Nanobody mutations at the surface of a Trypanosoma cruzi calpain-like protein

The nanobody covers a patch of strands and loops where acidic side chains lie beside aromatic and small nonpolar ones. This surface belongs to the target, a putative calpain-like cysteine peptidase from Trypanosoma cruzi. All structures and changes in binding described here come from computation, not experiment.

Target sequence: MGCGASSRPYVDYRNGKPNFKGDEIVRGFDEGNGLLFRIVNNKKRRWAYYNDTTEYEMHVKVTFSEDCNVRALGRTHLQKLESGEYLATIVVHPCETEMFIEGRVNGFQAKMDAVPTDRYKHRRRRRKGGCCS

Starting binder: QVQLVESGGGLVQAGGSLRLSCAASGSLSSFLYIGWYRQAPGKERELVAAIIPLFGSTYYADSVKGRFTISRDNAKNTVYLQMNSLKPEDTAVYYCAARDKATRRLYWGQGTQVTVSS

Here is the predicted structure of the unmutated complex.
Amino acid sequence: MGCGASSRPYVDYRNGKPNFKGDEIVRGFDEGNGLLFRIVNNKKRRWAYYNDTTEYEMHVKVTFSEDCNVRALGRTHLQKLESGEYLATIVVHPCETEMFIEGRVNGFQAKMDAVPTDRYKHRRRRRKGGCCS
Amino acid sequence: QVQLVESGGGLVQAGGSLRLSCAASGSLSSFLYIGWYRQAPGKERELVAAIIPLFGSTYYADSVKGRFTISRDNAKNTVYLQMNSLKPEDTAVYYCAARDKATRRLYWGQGTQVTVSS
Repeated sequence: MGCGASSRPYVDYRNGKPNFKGDEIVRGFDEGNGLLFRIVNNKKRRWAYYNDTTEYEMHVKVTFSEDCNVRALGRTHLQKLESGEYLATIVVHPCETEMFIEGRVNGFQAKMDAVPTDRYKHRRRRRKGGCCS
Repeated sequence: QVQLVESGGGLVQAGGSLRLSCAASGSLSSFLYIGWYRQAPGKERELVAAIIPLFGSTYYADSVKGRFTISRDNAKNTVYLQMNSLKPEDTAVYYCAARDKATRRLYWGQGTQVTVSS
């Protein structure tokens, strides 16, 4: 995508790269390089999350205001609350990208928790890592 | 190599308390996290509590919040799990686990049995 100078966001990922392209990237945590990244494609109105750690699974909870119109993608669980808000939840495992939601978003609050996990197996990144391909 | 040795398990009546200890062979500052997992028969191992230095924080599973407290004694390279208001569903083998910062490997103790009778 694009050659020459680009205004797309840049992140120095440590353990791979997301397998979803967006025009907006939001860090999930202040620590490290951001650890978890929300990748937003505003034209397609899609969100994904990429977990750039090997040691944490990321528990994402986003509460959307009732005037949003969103649907779950991938493994996301989405439910309507008694308040009229929508709660979307997903767990993003180490080095994985998960599609999250699609639609029109107005107000929302996101909560992210990094939970230690023993799921990530020792593998060499391949060249692997797909990180450069 | 990291070695972790648990102690403090045993049999206790529901409502009782136990304190588990995990002595590490080296400095606790060498870990990305250190904490406790548990595994009941026929169930998957689950994370119970951990100290996570990067966030300056502790993690607790929802099922133990308010009842269990994890703490550390840096001078003794030891992590503790204070377990209060124990329930029969807390019955499990409890494992100390630490993820080494340098190697990123996860090291495990051999486990200590906790049995909570009704």

Numbering runs sequentially along each chain and follows no antibody scheme. Each round mutates the template, meaning the best design so far, and is compared with it.

Binder Phe55, in CDR2, rests against target Phe29, Glu31, Leu35, Tyr56 and Ala114. What does mutating Phe55 to Trp do?

Result: Predicted affinity falls. The variant cannot be placed reliably on the target, but the larger ring may be too bulky here.

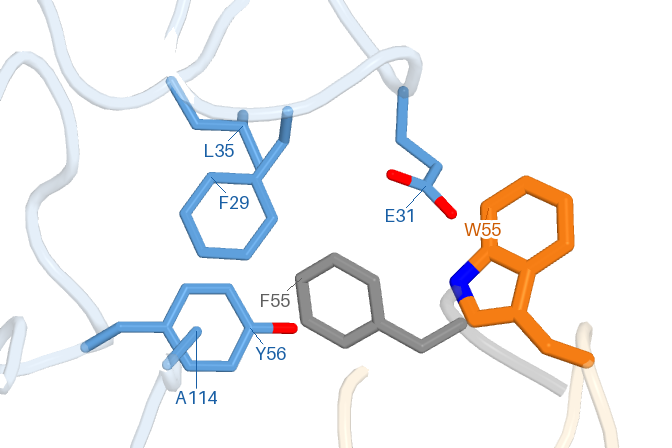
Phe55 to Trp, overlaid on the template's pose, with the old side chain gray, the new one orange, and target Phe29, Glu31, Leu35, Tyr56 and Ala114 blue. Here and below, any dashes link polar atoms that lie close in one sampled model; some don't hold up in repeat predictions, and the text doesn't count them.

What about Phe55 to Ile, which gives up the same ring contacts for a smaller, aliphatic side chain?

Result: Predicted affinity is lower, and the new contacts are uncertain. Isoleucine branches close to the backbone, a shape that may fit this site poorly.

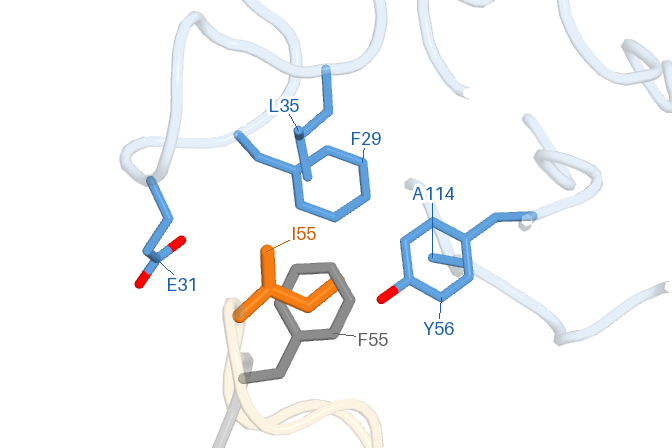
Phe55 to Ile, with target Phe29, Glu31 and Tyr56.

In CDR1, binder Leu32 touches target Glu55. How does Leu32 to Met fare?

Result: Predicted affinity is about the same, so leucine stays. No dependable pose emerges, though a similarly sized nonpolar chain plausibly does the same job.

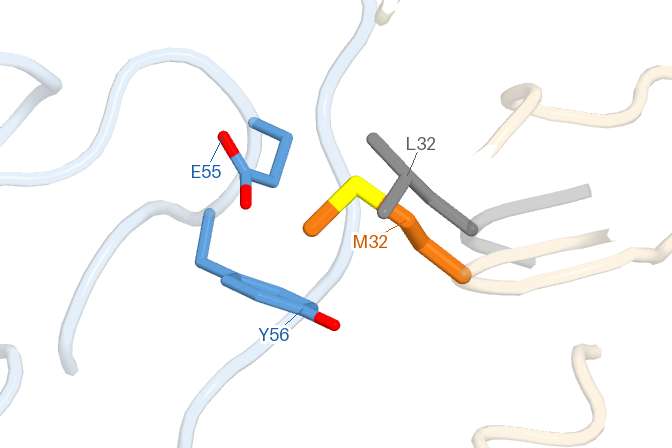
Leu32 to Met, beside target Glu55 and Tyr56.

Binder Arg105, in CDR3, has no lasting contact with the target. What follows from Arg105 to Gln?

Result: The modelled interaction is essentially unchanged, and the template stands. Glutamine finds no partner either, suggesting that this charge matters little.

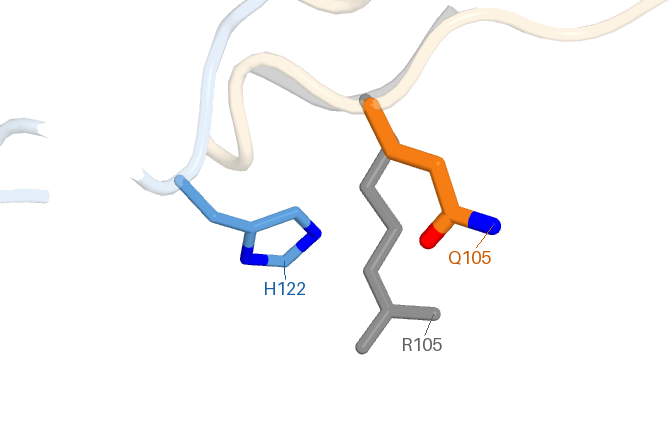
Arg105 to Gln, with target His122.

Binder Leu32 touches target Glu55, binder Ile52 lies against target Tyr56 and Pro116, and binder Thr103 has no regular partner. What happens with Leu32 to Arg, Ile52 to Phe and Thr103 to Ile together?

Result: There is a predicted loss, with no trustworthy pose. Phenylalanine might crowd the target, but the three effects cannot be separated.

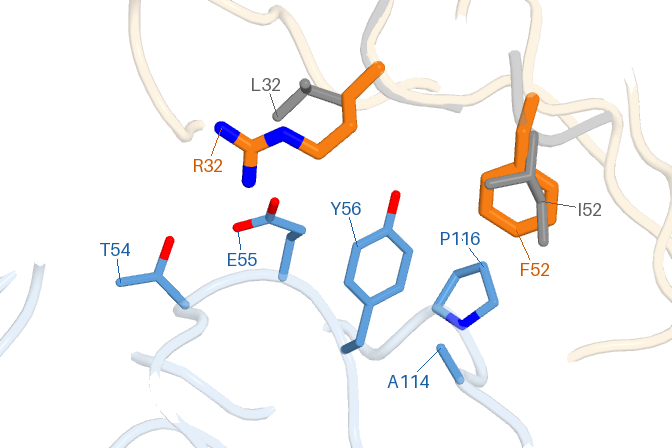
Ile52 to Phe and Leu32 to Arg, overlaid on the template's pose near target Glu55, Tyr56 and Pro116.

In CDR3, binder Leu106 leans on target Asp118. What does Leu106 to Lys do beside this acid?

Result: Predicted affinity holds roughly level, and leucine is kept. The charges are complementary, but the pose is too uncertain to show whether they pair.

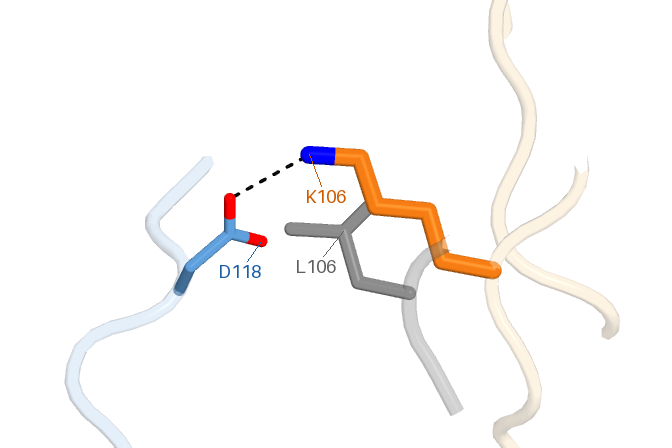
Leu106 to Lys, beside target Asp118.

Binder Phe55 still reaches target Phe29, Glu31, Leu35, Tyr56 and Ala114. How does Phe55 to Leu compare?

Result: Predicted affinity rises, and Leu55 enters the template. It touches only target Phe29 and Glu31, so contacts alone do not explain the gain. Leucine may settle more easily than a rigid ring or the differently branched isoleucine.

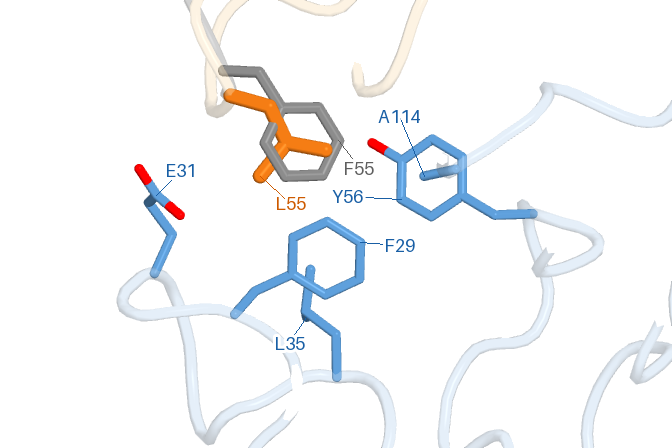
Phe55 to Leu, with target Phe29, Glu31 and Leu35.

Binder Leu32 now touches target Glu55 and makes a backbone hydrogen bond to target Tyr56. Binder Tyr33 covers target Pro116 and hydrogen bonds to the target backbone at Thr117, while binder Leu54 meets target Glu31. What comes of combining Leu32 to Ile, Tyr33 to Met and Leu54 to Arg?

Result: Predicted affinity falls sharply, and the binder's placement is unclear. Losing the tyrosine's ring and hydroxyl could contribute, although no mutation is tested alone.

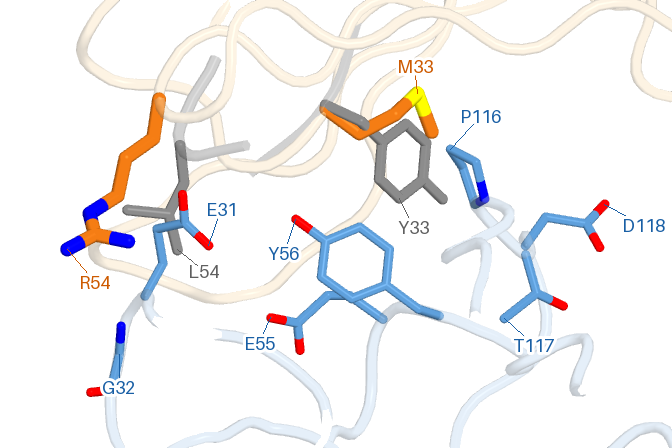
Tyr33 to Met and Leu54 to Arg, overlaid on the template's pose near target Glu31, Pro116 and Thr117.

Binder Arg104, in CDR3, forms a salt bridge with target Glu55 and a hydrogen bond to target Thr54. What is the effect of Arg104 to His?

Result: The modelled interaction gets much weaker. No reliable pose is available, but histidine, shorter and mostly uncharged, probably cannot maintain those links.

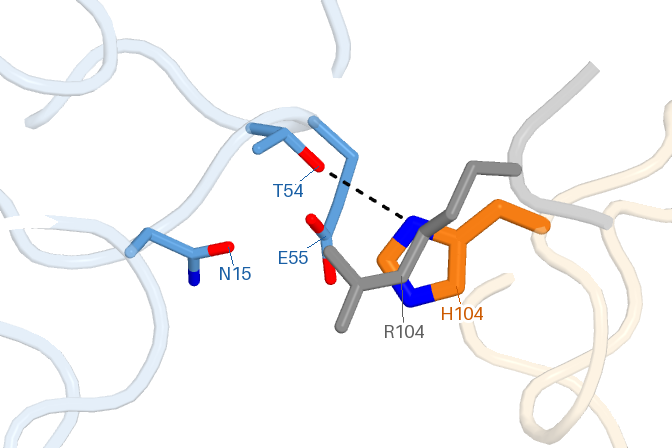
Arg104 to His, with target Asn15, Thr54 and Glu55.

Binder Leu54, in CDR2, sits against target Glu31. How does Leu54 to Ile, a change of branching alone, turn out?

Result: Predicted affinity decreases. Isoleucine touches the same glutamate, so the contacts leave the loss unexplained.

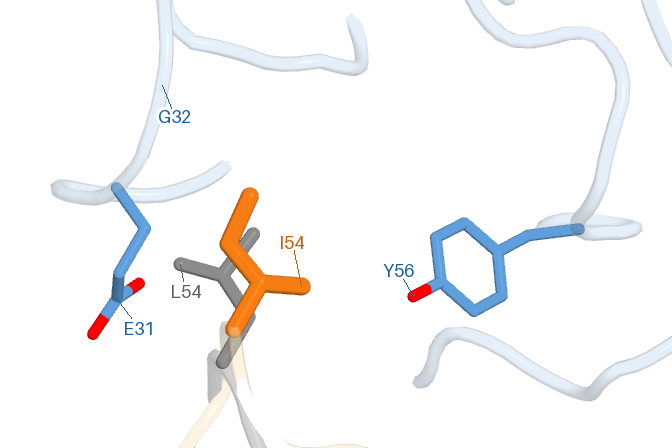
Leu54 to Ile, with target Glu31, Gly32 and Tyr56.

Binder Ala102, in CDR3, makes no consistent target contact. What does Ala102 to Pro do?

Result: Predicted affinity increases, and Pro102 is carried forward. Proline also lacks a steady partner, but may help by restricting the loop to a useful shape.

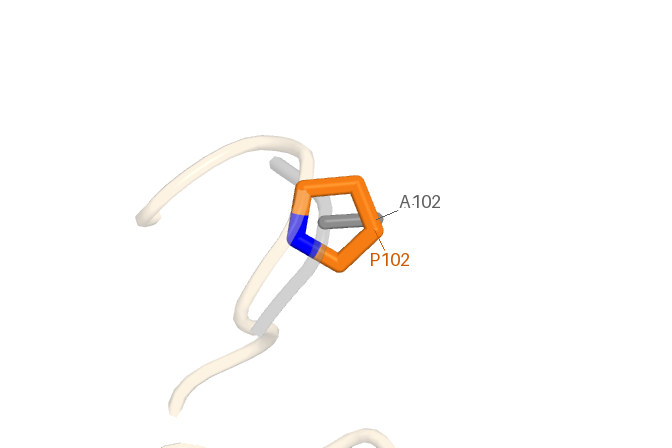
Ala102 to Pro, with no target residue near enough to draw.

In CDR2, binder Tyr59 lies over target Val115 and Pro116. What follows from Tyr59 to Val?

Result: A predicted gain puts Val59 in the template. Valine keeps both partners, suggesting that a compact nonpolar group suits this hydrophobic stretch.

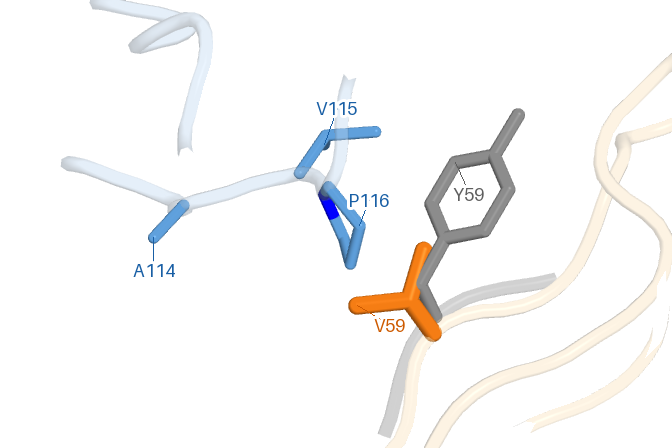
Tyr59 to Val, beside target Ala114, Val115 and Pro116.

Binder Tyr33, in CDR1, now rests on target Glu55 and Pro116, while binder Leu28 and Thr58 lack stable contacts. How do Leu28 to Phe, Tyr33 to Trp and Thr58 to Leu fare together?

Result: The modelled interaction gets stronger, and all three join the template. Trp33 keeps the tyrosine's partners, reaches target Tyr56 and hydrogen bonds to the backbone of target Glu55. Phe28 and Leu58 gain no steady contacts.

In the binder framework, Tyr37 now touches target Asp118 and hydrogen bonds to its backbone, Glu44 forms a salt bridge with target Arg119, and Leu47 loses contact with target Pro116. The broader tryptophan ring is a plausible contributor, but the gain belongs to the set.

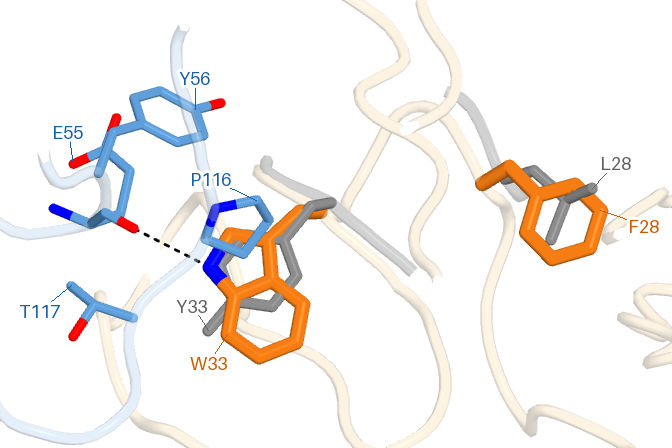
Tyr33 to Trp and Leu28 to Phe, with target Glu55, Tyr56 and Pro116.

Binder Trp33 engages target Glu55, Tyr56 and Pro116, binder Val59 meets target Val115 and Pro116, and binder Phe28 has no regular partner. What happens with Phe28 to Leu, Trp33 to His and Val59 to Tyr?

Result: Predicted affinity is far lower, and the pose is unresolved. Undoing the favorable valine mutation and shrinking the ring at position 33 may both contribute, in unknown shares.

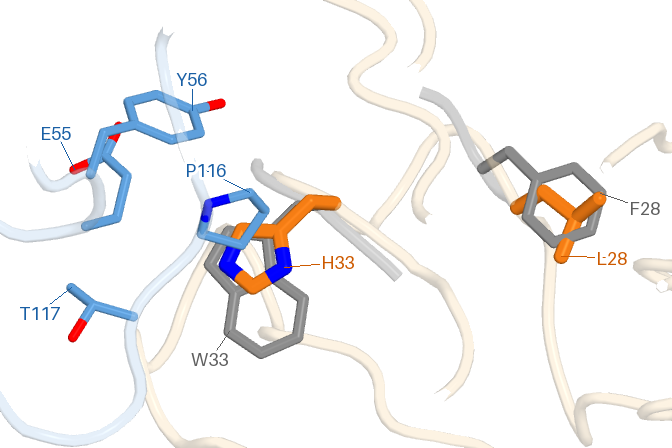
Trp33 to His and Phe28 to Leu, with target Glu55, Tyr56 and Pro116.

Binder Leu32 retains its contact with target Glu55 and its backbone hydrogen bond to target Tyr56. What does Leu32 to Pro do?

Result: The predicted loss is large. Proline has no backbone NH and constrains the chain, so it may break that bond or distort CDR1, though no dependable pose confirms this.

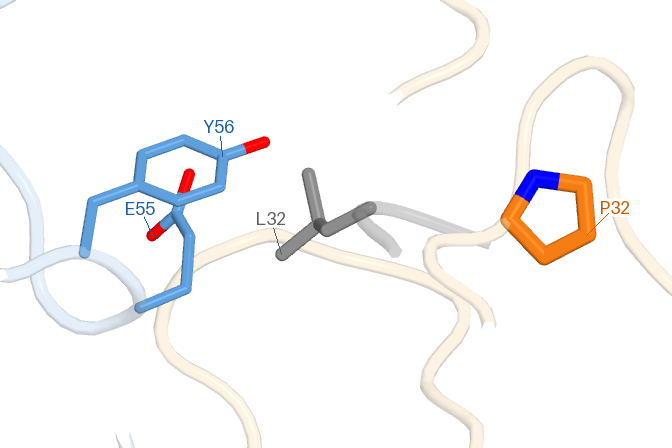
Leu32 to Pro, overlaid on the template's pose beside target Glu55 and Tyr56.

Binder Leu106 still lies against target Asp118. How does Leu106 to Arg compare?

Result: Predicted affinity is about level, so the template stays. Arginine keeps the contact and adds a salt bridge to that aspartate. Binder Leu54 and Leu55 reach target Leu35, and binder Arg99 hydrogen bonds to the backbone of target Thr54, but binder Trp33 loses its links to target Glu55 and Tyr56. These shifts may cancel out.

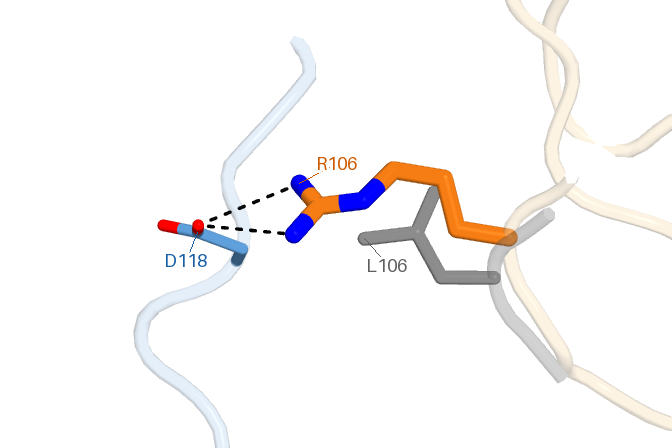
Leu106 to Arg, beside target Asp118.

The best design overall carries Leu28 to Phe, Tyr33 to Trp, Phe55 to Leu, Thr58 to Leu, Tyr59 to Val and Ala102 to Pro. Its predicted affinity is far higher than the starting binder's, and its interface is modelled with moderate confidence.

Final binder: QVQLVESGGGLVQAGGSLRLSCAASGSFSSFLWIGWYRQAPGKERELVAAIIPLLGSLVYADSVKGRFTISRDNAKNTVYLQMNSLKPEDTAVYYCAARDKPTRRLYWGQGTQVTVSS

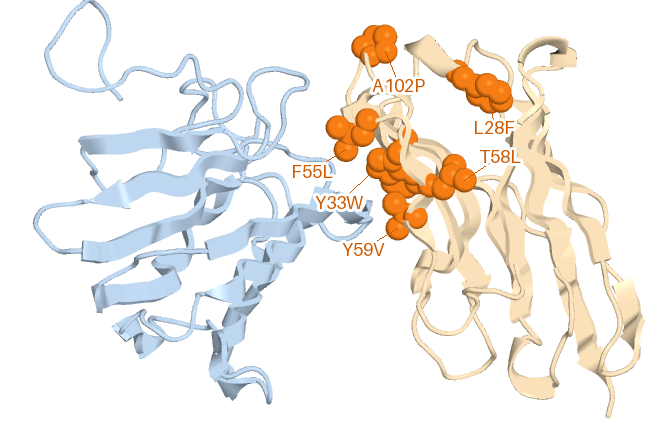
The final complex, with the target pale blue, the binder pale orange and the mutated side chains as orange spheres.

Against this target, the predictions favor modest aliphatic side chains in CDR2: Ile52 and Val59 along the target strand from Ala114 to Pro116, and Leu54 and Leu55 near target Glu31. In CDR1 they favor Leu32 with its backbone hydrogen bond, and Trp33, tested only alongside Phe28 and Leu58. In CDR3 they favor proline at 102 and the long, positive Arg104 facing target Glu55. Binder Arg99, Leu106, Tyr37, Trp108 and Glu44 cover the target loop from Thr117 to Arg119.

The predictions argue against tryptophan or isoleucine at binder position 55, isoleucine at 54, proline at 32 and histidine at 104. Although the surface is acidic, an extra positive charge at binder position 106 brings no predicted gain.